# Reading an antibody interface on a Prevotella DUF600 protein

The target is a DUF600 family protein from Prevotella, and the binder is an antibody Fv. All structures and binding effects here come from computation rather than measurement.

Target sequence: MTIDEIYEVIANGVVACLSTEVWDKAVLYVQGDNTYVETTGIYECKGKTFNLNTHNIDTEVSFALMELHEITTAENSNQWNRATFTIFHDGNFNMEFQWDQELADEINSLS

Starting design: VH: QVQLVQSGPEVKKPGTSMKISCKASGFNFSKYDMQWVRQARGQRLEWIGWIHHEFDETNYAQKFQERVTITRDMSTSTAYMELSSLRSEDTAVYYCAASILRITGFVYWGQGTLVTVSS VL: DIQMTQSPSSLSASVGDRVTITCRASQSVYIFLNWYQQKPGRAPKLLIYAASSLVSGVPSRFSGSGSGTDFTLTISSLQPEDFATYYCQQSFMVPFTFGQGTKLEIK

Modelled complex:
């Protein structure tokens, strides 16, 4: 997929998790890499925050996120294990990537 | 040393509620999801639900949805599971467990709490 | 809900035997498959996560393989302390379901 196609899949998948047509923004929190992803989320409506149930999000979104990880970390030192996807009711969105060293350390300690 | 220490055994009458505590130590409680699982005598492990560390998001298995509440207290590093409208088939050992990611499974387990429901 | 089916339900074996336990998911769980050991009166213990990743401190005679719907736990040379019940569990989507267990008994 192209980057634009990946973001379209992610955006559509997040909106599909909303149980209401009245919302201002939705936020998807992503943890993972190119082999797995996990998500949680929230949405806001009129200054109040609600849970966005993403545990059964469309698997196409998970594959798009894993492909995004592969593309964005290829041959570069710009590693990430967390991402924050924000989408607004008007369709505008952004993505921020983060490295969480504590998460990396906890995973490494398991092995 | 990592520990999950659960509250002691309970004997309950049908129709009442029970609440089990699970106190965590030896790891960063704010970074782990807390899971609840039960096991009746001779039966498989049965997932009840969990509370996600970031926003206290909860999910419950369908069969418990109307009767279970999972909470936590960050100030005491303690998770709680309450089951209401108890029946004899709720007799089981109840476990808390901790996970950091879904892919890593349940890495730490409490010792278990026997709950017996009888009249 | 994703159904997890283990085979066999019980197994008798001798110390030193190679033991294989299988787990099948009713739909793909990719690599979100975990194996637990449980001894009587004890909490389960995580052995393997992500289908094949061995937990630190677990003996190297334990190994896991598979992806998608079909998974295997192998004990290469059975030891006296390995007699227990083994569970697979999918952690791909809620509810996080367990297999019915495989009881491994001494012959």
């Amino acid at each position: 997929m192209t980057i634009d196609e990946i973001y379209e899949v992610i955006a559509n998948g997040v909106v599909a998790c909303l149980s209401t047509e009245v919302w201002d923004k939705a936020v998807l929190y992503v943890q993972g890499d190119n082999t797995y992803v996990e998500t949680t989320g929230i949405y806001e409506c009129k200054g109040k925050t609600f849970n966005l149930n993403t545990h059964n999000i469309d698997t196409e979104v998970s594959f798009a996120l894993m492909e995004l990880h592969e593309i964005t970390t290829a041959e570069n030192s710009n590693q990430w294990n967390r991402a924050t996807f924000t989408i607004f009711h008007d369709g505008n969105f952004n993505m921020e990537f983060q490295w969480d060293q504590e998460l990396a350390d906890e995973i490494n300690s398991l092995s | 040393q990592v520990q999950l220490v659960q509250s002691g055994p309970e004997v309950k009458k049908p129709g009442t509620s029970m609440k089990i505590s699970c106190k965590a130590s030896g790891f960063n409680f704010s970074k782990y999801d807390m899971q609840w699982v039960r096991q009746a005598r001779g039966q498989r492990l049965e997932w009840i639900g969990w509370i996600h560390h970031e926003f206290d998001e909860t999910n419950y298995a369908q069969k418990f949805q109307e009767r279970v509440t999972i909470t936590r207290d960050m100030s005491t590093s303690t998770a709680y599971m309450e089951l209401s409208s108890l029946r004899s088939e709720d007799t089981a050992v109840y476990y808390c467990a901790a996970s950091i990611l879904r892919i890593t499974g349940f890495v730490y387990w409490g010792q278990g709490t026997l709950v017996t429901v009888s009249s | 809900d994703i159904q997890m089916t283990q085979s066999p339900s019980s197994l008798s074996a001798s110390v030193g035997d190679r033991v294989t336990i299988t787990c099948r998911a009713s739909q793909s769980v990719y690599i979100f498959l975990n194996w637990y050991q449980q001894k009587p009166g004890r909490a389960p213990k995580l052995l393997i996560y992500a289908a094949s990743s061995l937990v630190s401190g677990v003996p190297s005679r334990f190994s896991g393989s598979g992806s998608g719907t079909d998974f295997t736990l192998t004990i290469s040379s059975l030891q006296p302390e390995d007699f227990a019940t083994y569970y697979c569990q999918q952690s791909f989507m809620v509810p996080f379901t367990f297999g019915q267990g495989t009881k491994l008994e001494i012959k």

H: and L: mark the antibody's heavy and light chains, and unprefixed residues are the target's. Numbering is sequential along each chain and follows no antibody scheme.

In the starting design, CDR-H3 lies against a target strand carrying Tyr36 and Glu38 and reaches the helix from Glu102 to Leu110. CDR-H1 meets that helix's acidic residues, while CDR-H2 covers Tyr29, Thr40 and Ile42. The light chain touches His55, Thr59, Phe63 and the target's C-terminal end. Each mutant is built on and compared with the reference, the best design so far.

## The rim and the central strand

Problem: L:Val94 in CDR-L3 rests against the loop residue His55. Which way does predicted binding move with L:Val94→Ser?

Solution: It stays about flat, and the reference stands. Serine hardly reaches His55 and H:Trp50 loses it, but L:Met93 now packs there, perhaps compensating.

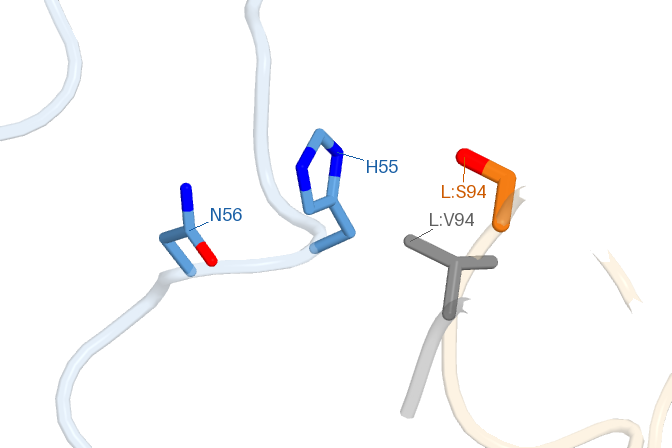
L:Val94→Ser beside His55 and Asn56, with the old side chain gray, the new one orange and target residues blue. The close-ups each come from a single predicted structure, whose polar contacts are dashed; the description keeps to bonds found in a majority of the models.

Problem: H:Ile103 in CDR-H3 packs on Tyr36 and hydrogen-bonds to Glu38 through its backbone, while L:Tyr30 in CDR-L1 touches Phe63. Is H:Ile103→Leu/L:Tyr30→Ser predicted to bind more strongly?

Solution: No, about equally, so neither mutation is kept. Leucine, similar in size and character, preserves both isoleucine contacts. Serine makes no lasting contact, suggesting that the touch on Phe63 adds little here.

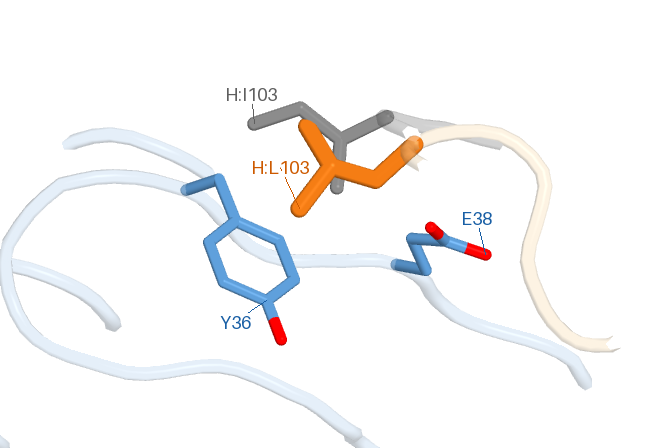
H:Ile103→Leu with Tyr36 and Glu38.

Problem: H:Phe55 in CDR-H2 lies on the strand residues Tyr29 and Ile42. What is the predicted verdict on H:Phe55→Tyr: tighter, looser or the same?

Solution: About the same, and phenylalanine stays. Tyrosine keeps the packing and adds a hydrogen bond to Tyr29, which may only repay the cost of taking its hydroxyl out of water.

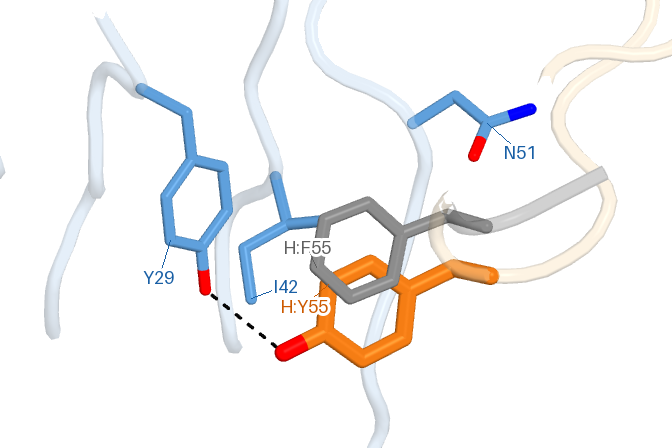
H:Phe55→Tyr with Tyr29, Ile42 and Asn51.

Problem: In CDR-H3, H:Leu101 nestles among Gln31, Tyr36, Glu38, Leu103 and Ile107. H:Arg102 lies against Glu38 and bonds to it through its backbone. Might H:Leu101→Ile/H:Arg102→Gln weaken predicted binding?

Solution: Yes, and the pair is dropped. The mutant cannot be placed reliably on the target. Branching nearer the backbone could spoil the fit at H:101, and glutamine removes a positive charge beside an acid, but the two effects cannot be separated.

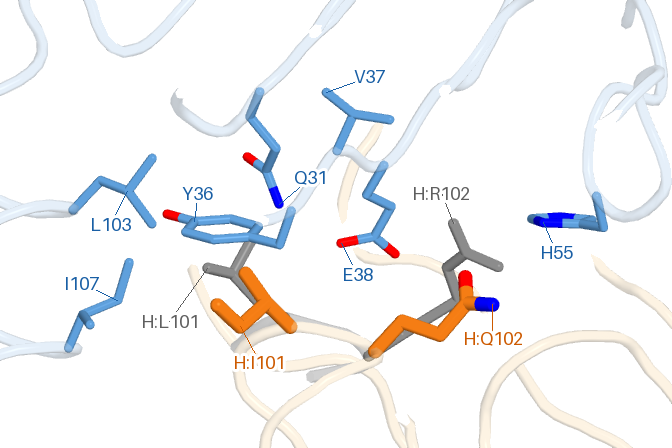
H:Leu101→Ile/H:Arg102→Gln with Gln31, Tyr36, Glu38, Leu103 and Ile107.

Problem: Now only H:Arg102, with its hold on Glu38, changes. Going by predicted binding, do we keep or toss H:Arg102→His?

Solution: Toss; predicted binding worsens, again without a dependable bound structure. Histidine is shorter and mostly neutral, so arginine's reach or charge probably matters beside Glu38.

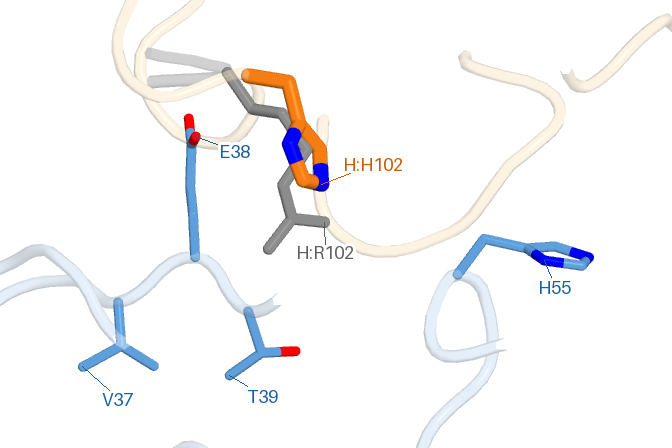
H:Arg102→His with Val37, Glu38, Thr39 and His55.

## The acidic helix and its surroundings

Problem: H:Tyr32 in CDR-H1 packs against Glu106 and hydrogen-bonds to it, and H:Val107 in CDR-H3 touches Leu110. Where does predicted binding go with H:Tyr32→Leu/H:Val107→Thr?

Solution: Essentially nowhere, so the reference holds. Threonine, shaped like valine, still meets Leu110. Leucine loses Glu106, but neighbours may make up for it: H:Tyr108 bonds to that glutamate, and H:Phe27 packs on both it and Glu102.

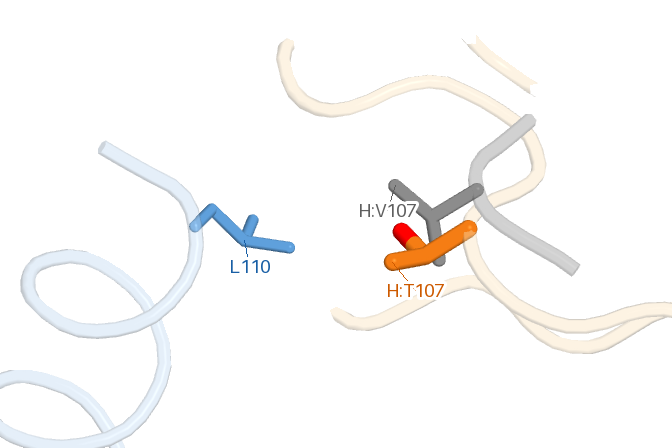
H:Val107→Thr against Leu110.

Problem: H:Lys31 in CDR-H1 forms a salt bridge with Asp100 and touches Glu102, close to the like-charged Arg82. H:Arg102 holds Glu38. Is H:Lys31→Phe/H:Arg102→Thr a stronger binder in the prediction?

Solution: No, it is predicted to be far weaker and is discarded. No trustworthy binding arrangement emerges. Removing two positive charges that face acidic residues is a plausible cause, though each mutation's share is unknown.

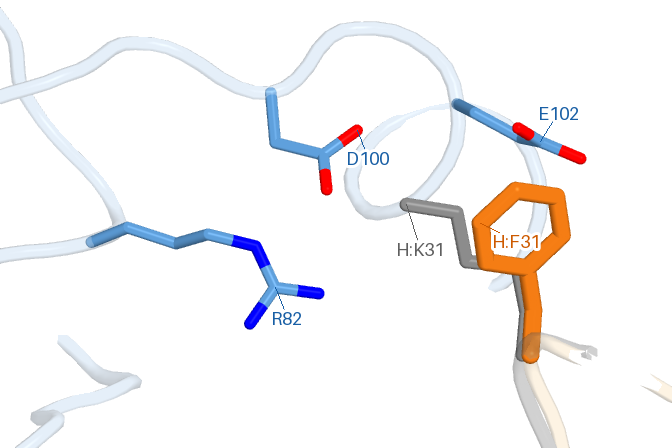
H:Lys31→Phe laid onto the reference's pose, with Arg82, Asp100 and Glu102.

Problem: H:Lys31 pairs with Asp100, while L:Met93 in CDR-L3 only grazes His55 and Asn56. Is predicted binding tighter, looser or the same with H:Lys31→Arg/L:Met93→Phe?

Solution: Tighter, and this mutant becomes the reference. Arginine's broad charged tip bridges both Asp100 and Glu102, although Arg82 remains close. Elsewhere, H:Glu54 forms a salt bridge with Arg82, and H:Arg102 gains contacts with His55. Phenylalanine merely brushes Asn56, so arginine looks the likelier contributor, but it is not tested alone.

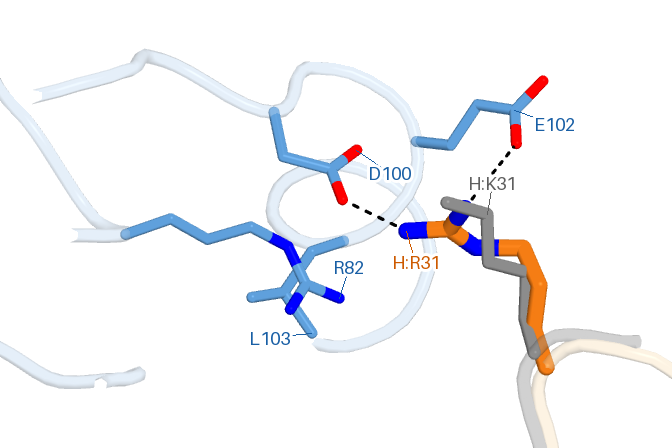
H:Lys31→Arg with Arg82, Asp100, Glu102 and Leu103.

## Around His55 and Thr59

Problem: L:Phe93 has only that faint contact with Asn56. Would L:Phe93→Thr make the modelled binding weaker?

Solution: Not weaker, just about equivalent in the model, and phenylalanine stays. Threonine skims His55 and Asn56, while H:Arg102 trades its His55 contacts for a salt bridge with Glu38. An aromatic ring seems unnecessary at L:93.

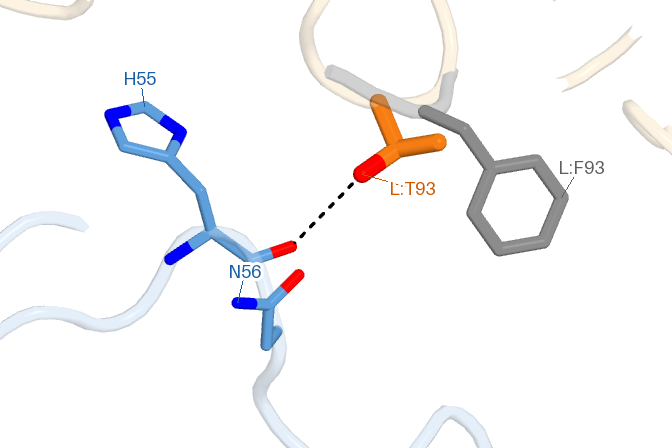
L:Phe93→Thr beside His55 and Asn56.

Problem: Next door, L:Phe92 packs on the helix residue Thr59. For predicted binding, is L:Phe92→Ser one to keep or toss?

Solution: Toss; predicted binding falls. Serine has no stable contact with the target, and H:Leu101 loses its packing on Leu103. A large side chain is probably needed to span the gap to Thr59.

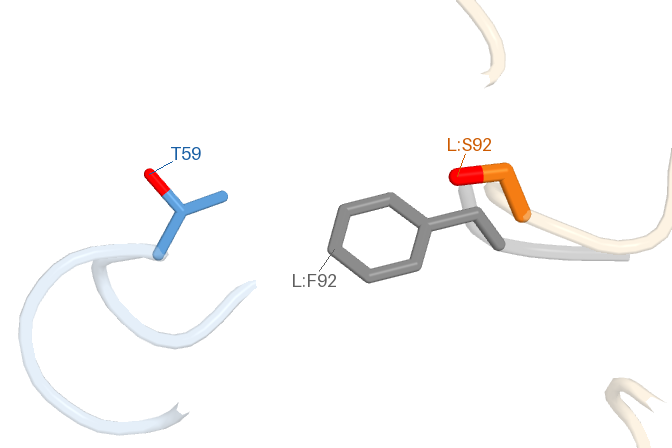
L:Phe92→Ser with Thr59.

Problem: H:His52 in CDR-H2, initially against Thr40, packs on His55 in the current reference. In which direction does H:His52→Asn move predicted binding?

Solution: Upward, making this the new reference. Asparagine only grazes Thr40, and H:Arg102 loses a hydrogen bond and packing with His55. The contacts do not explain the gain.

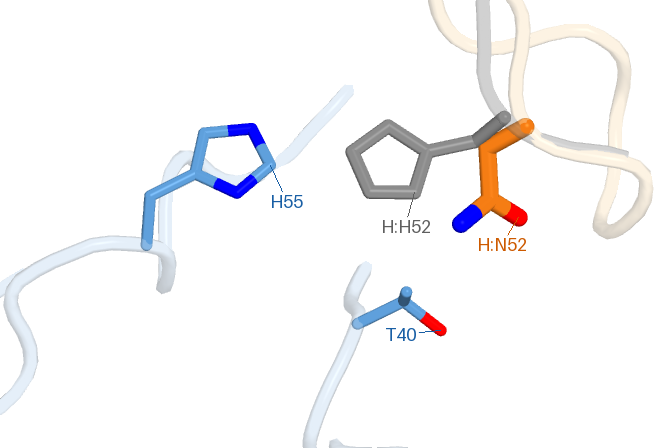
H:His52→Asn with Thr40 and His55.

## The strands and the loops that cover them

Problem: H:Tyr32 bonds to Glu106. In this reference, H:Arg102 forms a salt bridge with Glu38 alongside its packing and backbone bond. Is H:Tyr32→Val/H:Arg102→Ile expected to bind more strongly?

Solution: No, far more weakly in the prediction, so both are rejected. Valine loses Glu106, although H:Arg31 now pairs with it. Isoleucine keeps the backbone bond and packing on Glu38 but cannot form the salt bridge. Since an earlier mutant tolerates losing H:Tyr32, the missing arginine is the stronger suspect.

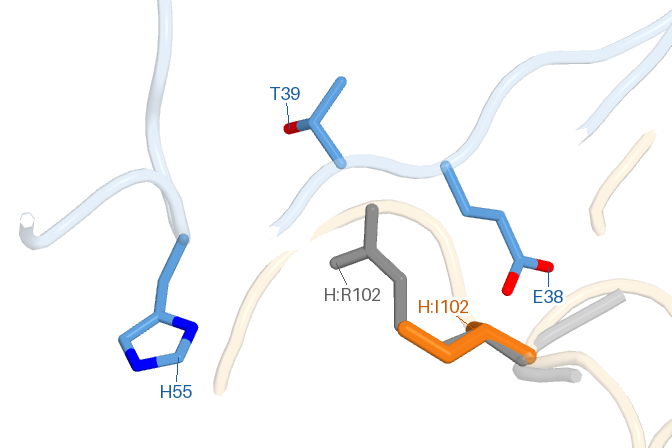
H:Arg102→Ile with Glu38, Thr39 and His55.

Problem: H:Asn28 in CDR-H1 hydrogen-bonds to Glu102, and H:Ile103 sits on Tyr36 with its backbone bonded to Glu38. What is the predicted verdict on H:Asn28→Tyr/H:Ile103→Asn?

Solution: Much looser, and the reference stands. The bound arrangement is too uncertain to read. A polar asparagine may suit Tyr36's ring poorly, and tyrosine may disrupt the bond to Glu102; either or both could be responsible.

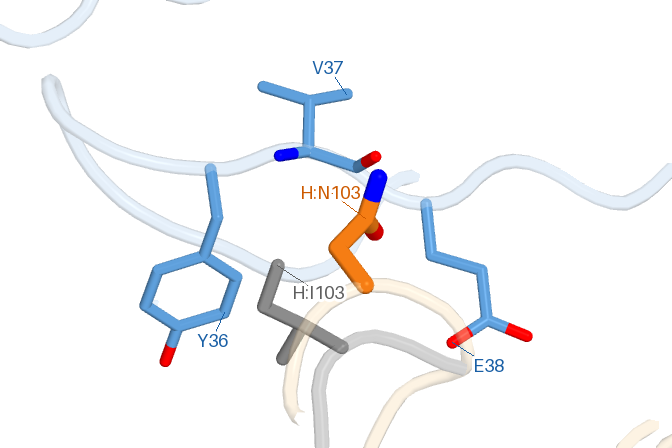
H:Ile103→Asn with Tyr36, Val37 and Glu38.

Problem: H:Phe55 covers Tyr29 and Ile42, while L:Ile31 in CDR-L1 just brushes Thr35. Does the model make H:Phe55→Met/L:Ile31→Thr a weaker binder?

Solution: Yes, it is predicted to be weaker and is set aside. Methionine keeps Ile42 but loses Tyr29, and threonine makes no consistent contact. Tyrosine is tolerated at H:55, so a ring may be what matters there, though the light-chain mutation could contribute.

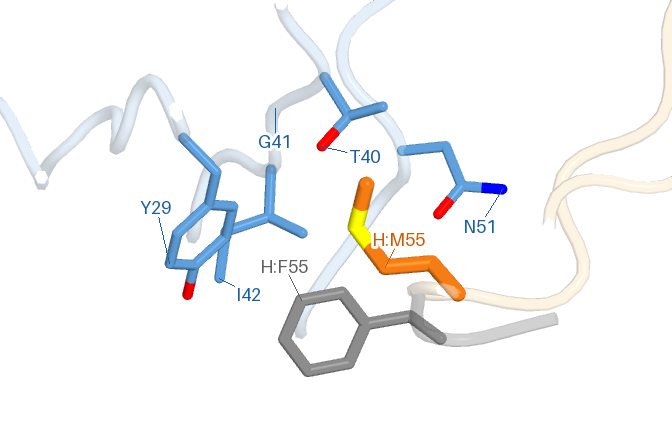
H:Phe55→Met with Tyr29, Thr40, Ile42 and Asn51.

Problem: H:Ile103 again offers packing on Tyr36 and a backbone bond to Glu38. On predicted binding, do we keep or toss H:Ile103→Phe?

Solution: Toss; predicted binding declines. The ring touches Tyr36, Val37 and Glu38, but the backbone bond disappears, as does the packing of L:Phe32 on Glu38. The extra bulk probably shifts the loop against the strand, which leucine does not appear to do.

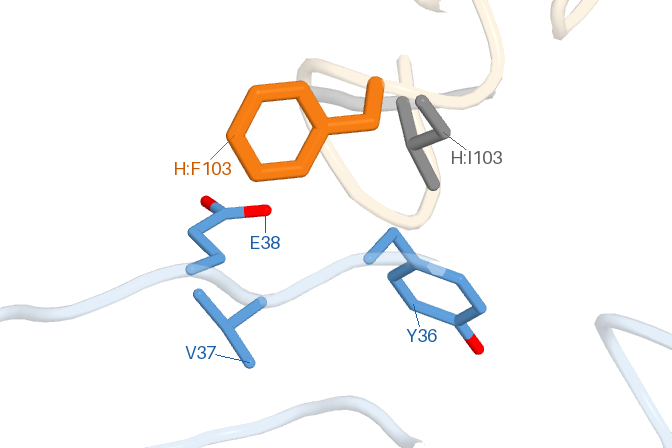
H:Ile103→Phe with Tyr36, Val37 and Glu38.

Problem: L:Phe32 in CDR-L1 packs on Tyr36 and Glu38, and L:Phe92 on Thr59. Which way does predicted binding move with L:Phe32→Tyr/L:Phe92→Trp?

Solution: Sharply upward, and both mutations enter the reference. Tyrosine retains the packing and adds hydrogen bonds to Glu38 and the Val37 backbone. Tryptophan's larger ring system covers Thr59, Ser62 and Phe63, while L:Tyr30 moves from Thr59 to pack on Thr35 and bond to its backbone. Both substitutions plausibly help, but neither is tested separately.

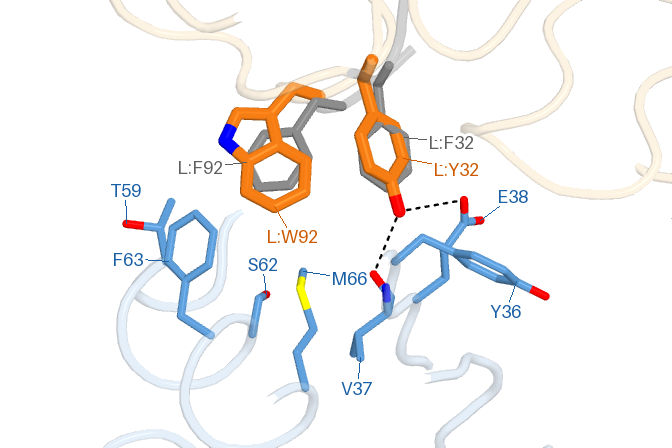
L:Phe32→Tyr/L:Phe92→Trp with Tyr36, Val37, Glu38, Thr59, Ser62 and Phe63.

## What this target wants

The best design carries H:Lys31→Arg/H:His52→Asn/L:Phe32→Tyr/L:Phe92→Trp/L:Met93→Phe. It is predicted to bind far better than the start, with a confidently modelled interface.

Best design: VH: QVQLVQSGPEVKKPGTSMKISCKASGFNFSRYDMQWVRQARGQRLEWIGWINHEFDETNYAQKFQERVTITRDMSTSTAYMELSSLRSEDTAVYYCAASILRITGFVYWGQGTLVTVSS VL: DIQMTQSPSSLSASVGDRVTITCRASQSVYIYLNWYQQKPGRAPKLLIYAASSLVSGVPSRFSGSGSGTDFTLTISSLQPEDFATYYCQQSWFVPFTFGQGTKLEIK

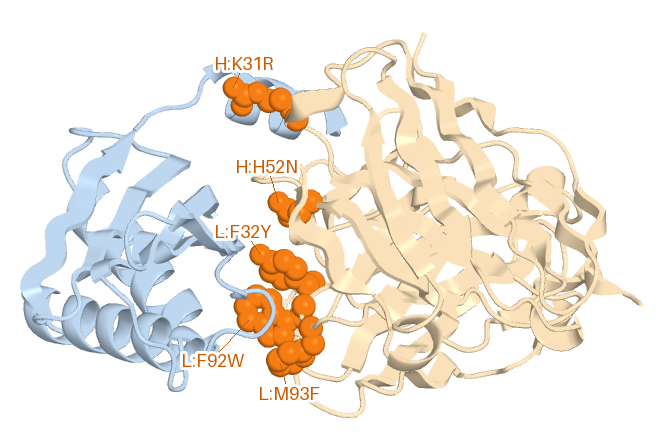
The whole final complex, with the target pale blue, the binder pale orange and side chains that differ from the start as orange spheres.

At the central Tyr36–Glu38 strand, the predictions favor arginine at H:102 and a medium-sized aliphatic residue, isoleucine or leucine, at H:103, with both backbones bonded to Glu38. H:Leu101 packs between this strand and the acidic helix, though it is never varied alone.

Around that core, they favor a positive charge at H:31 facing Asp100 and Glu102, an aromatic ring at H:55 over Tyr29 and Ile42, and asparagine over histidine at H:52. On the light chain, they favor the pairing of tyrosine at L:32, bonding to the strand, with tryptophan at L:92, covering the Thr59 helix. L:93 and L:94 appear more forgiving.

The predictions argue against replacing H:Arg102, since every mutant lacking it fares worse. They also discourage shrinking L:92 to serine and putting a bulky ring, or possibly a polar side chain, at H:103, where the backbone bond to Glu38 appears to matter more than extra packing.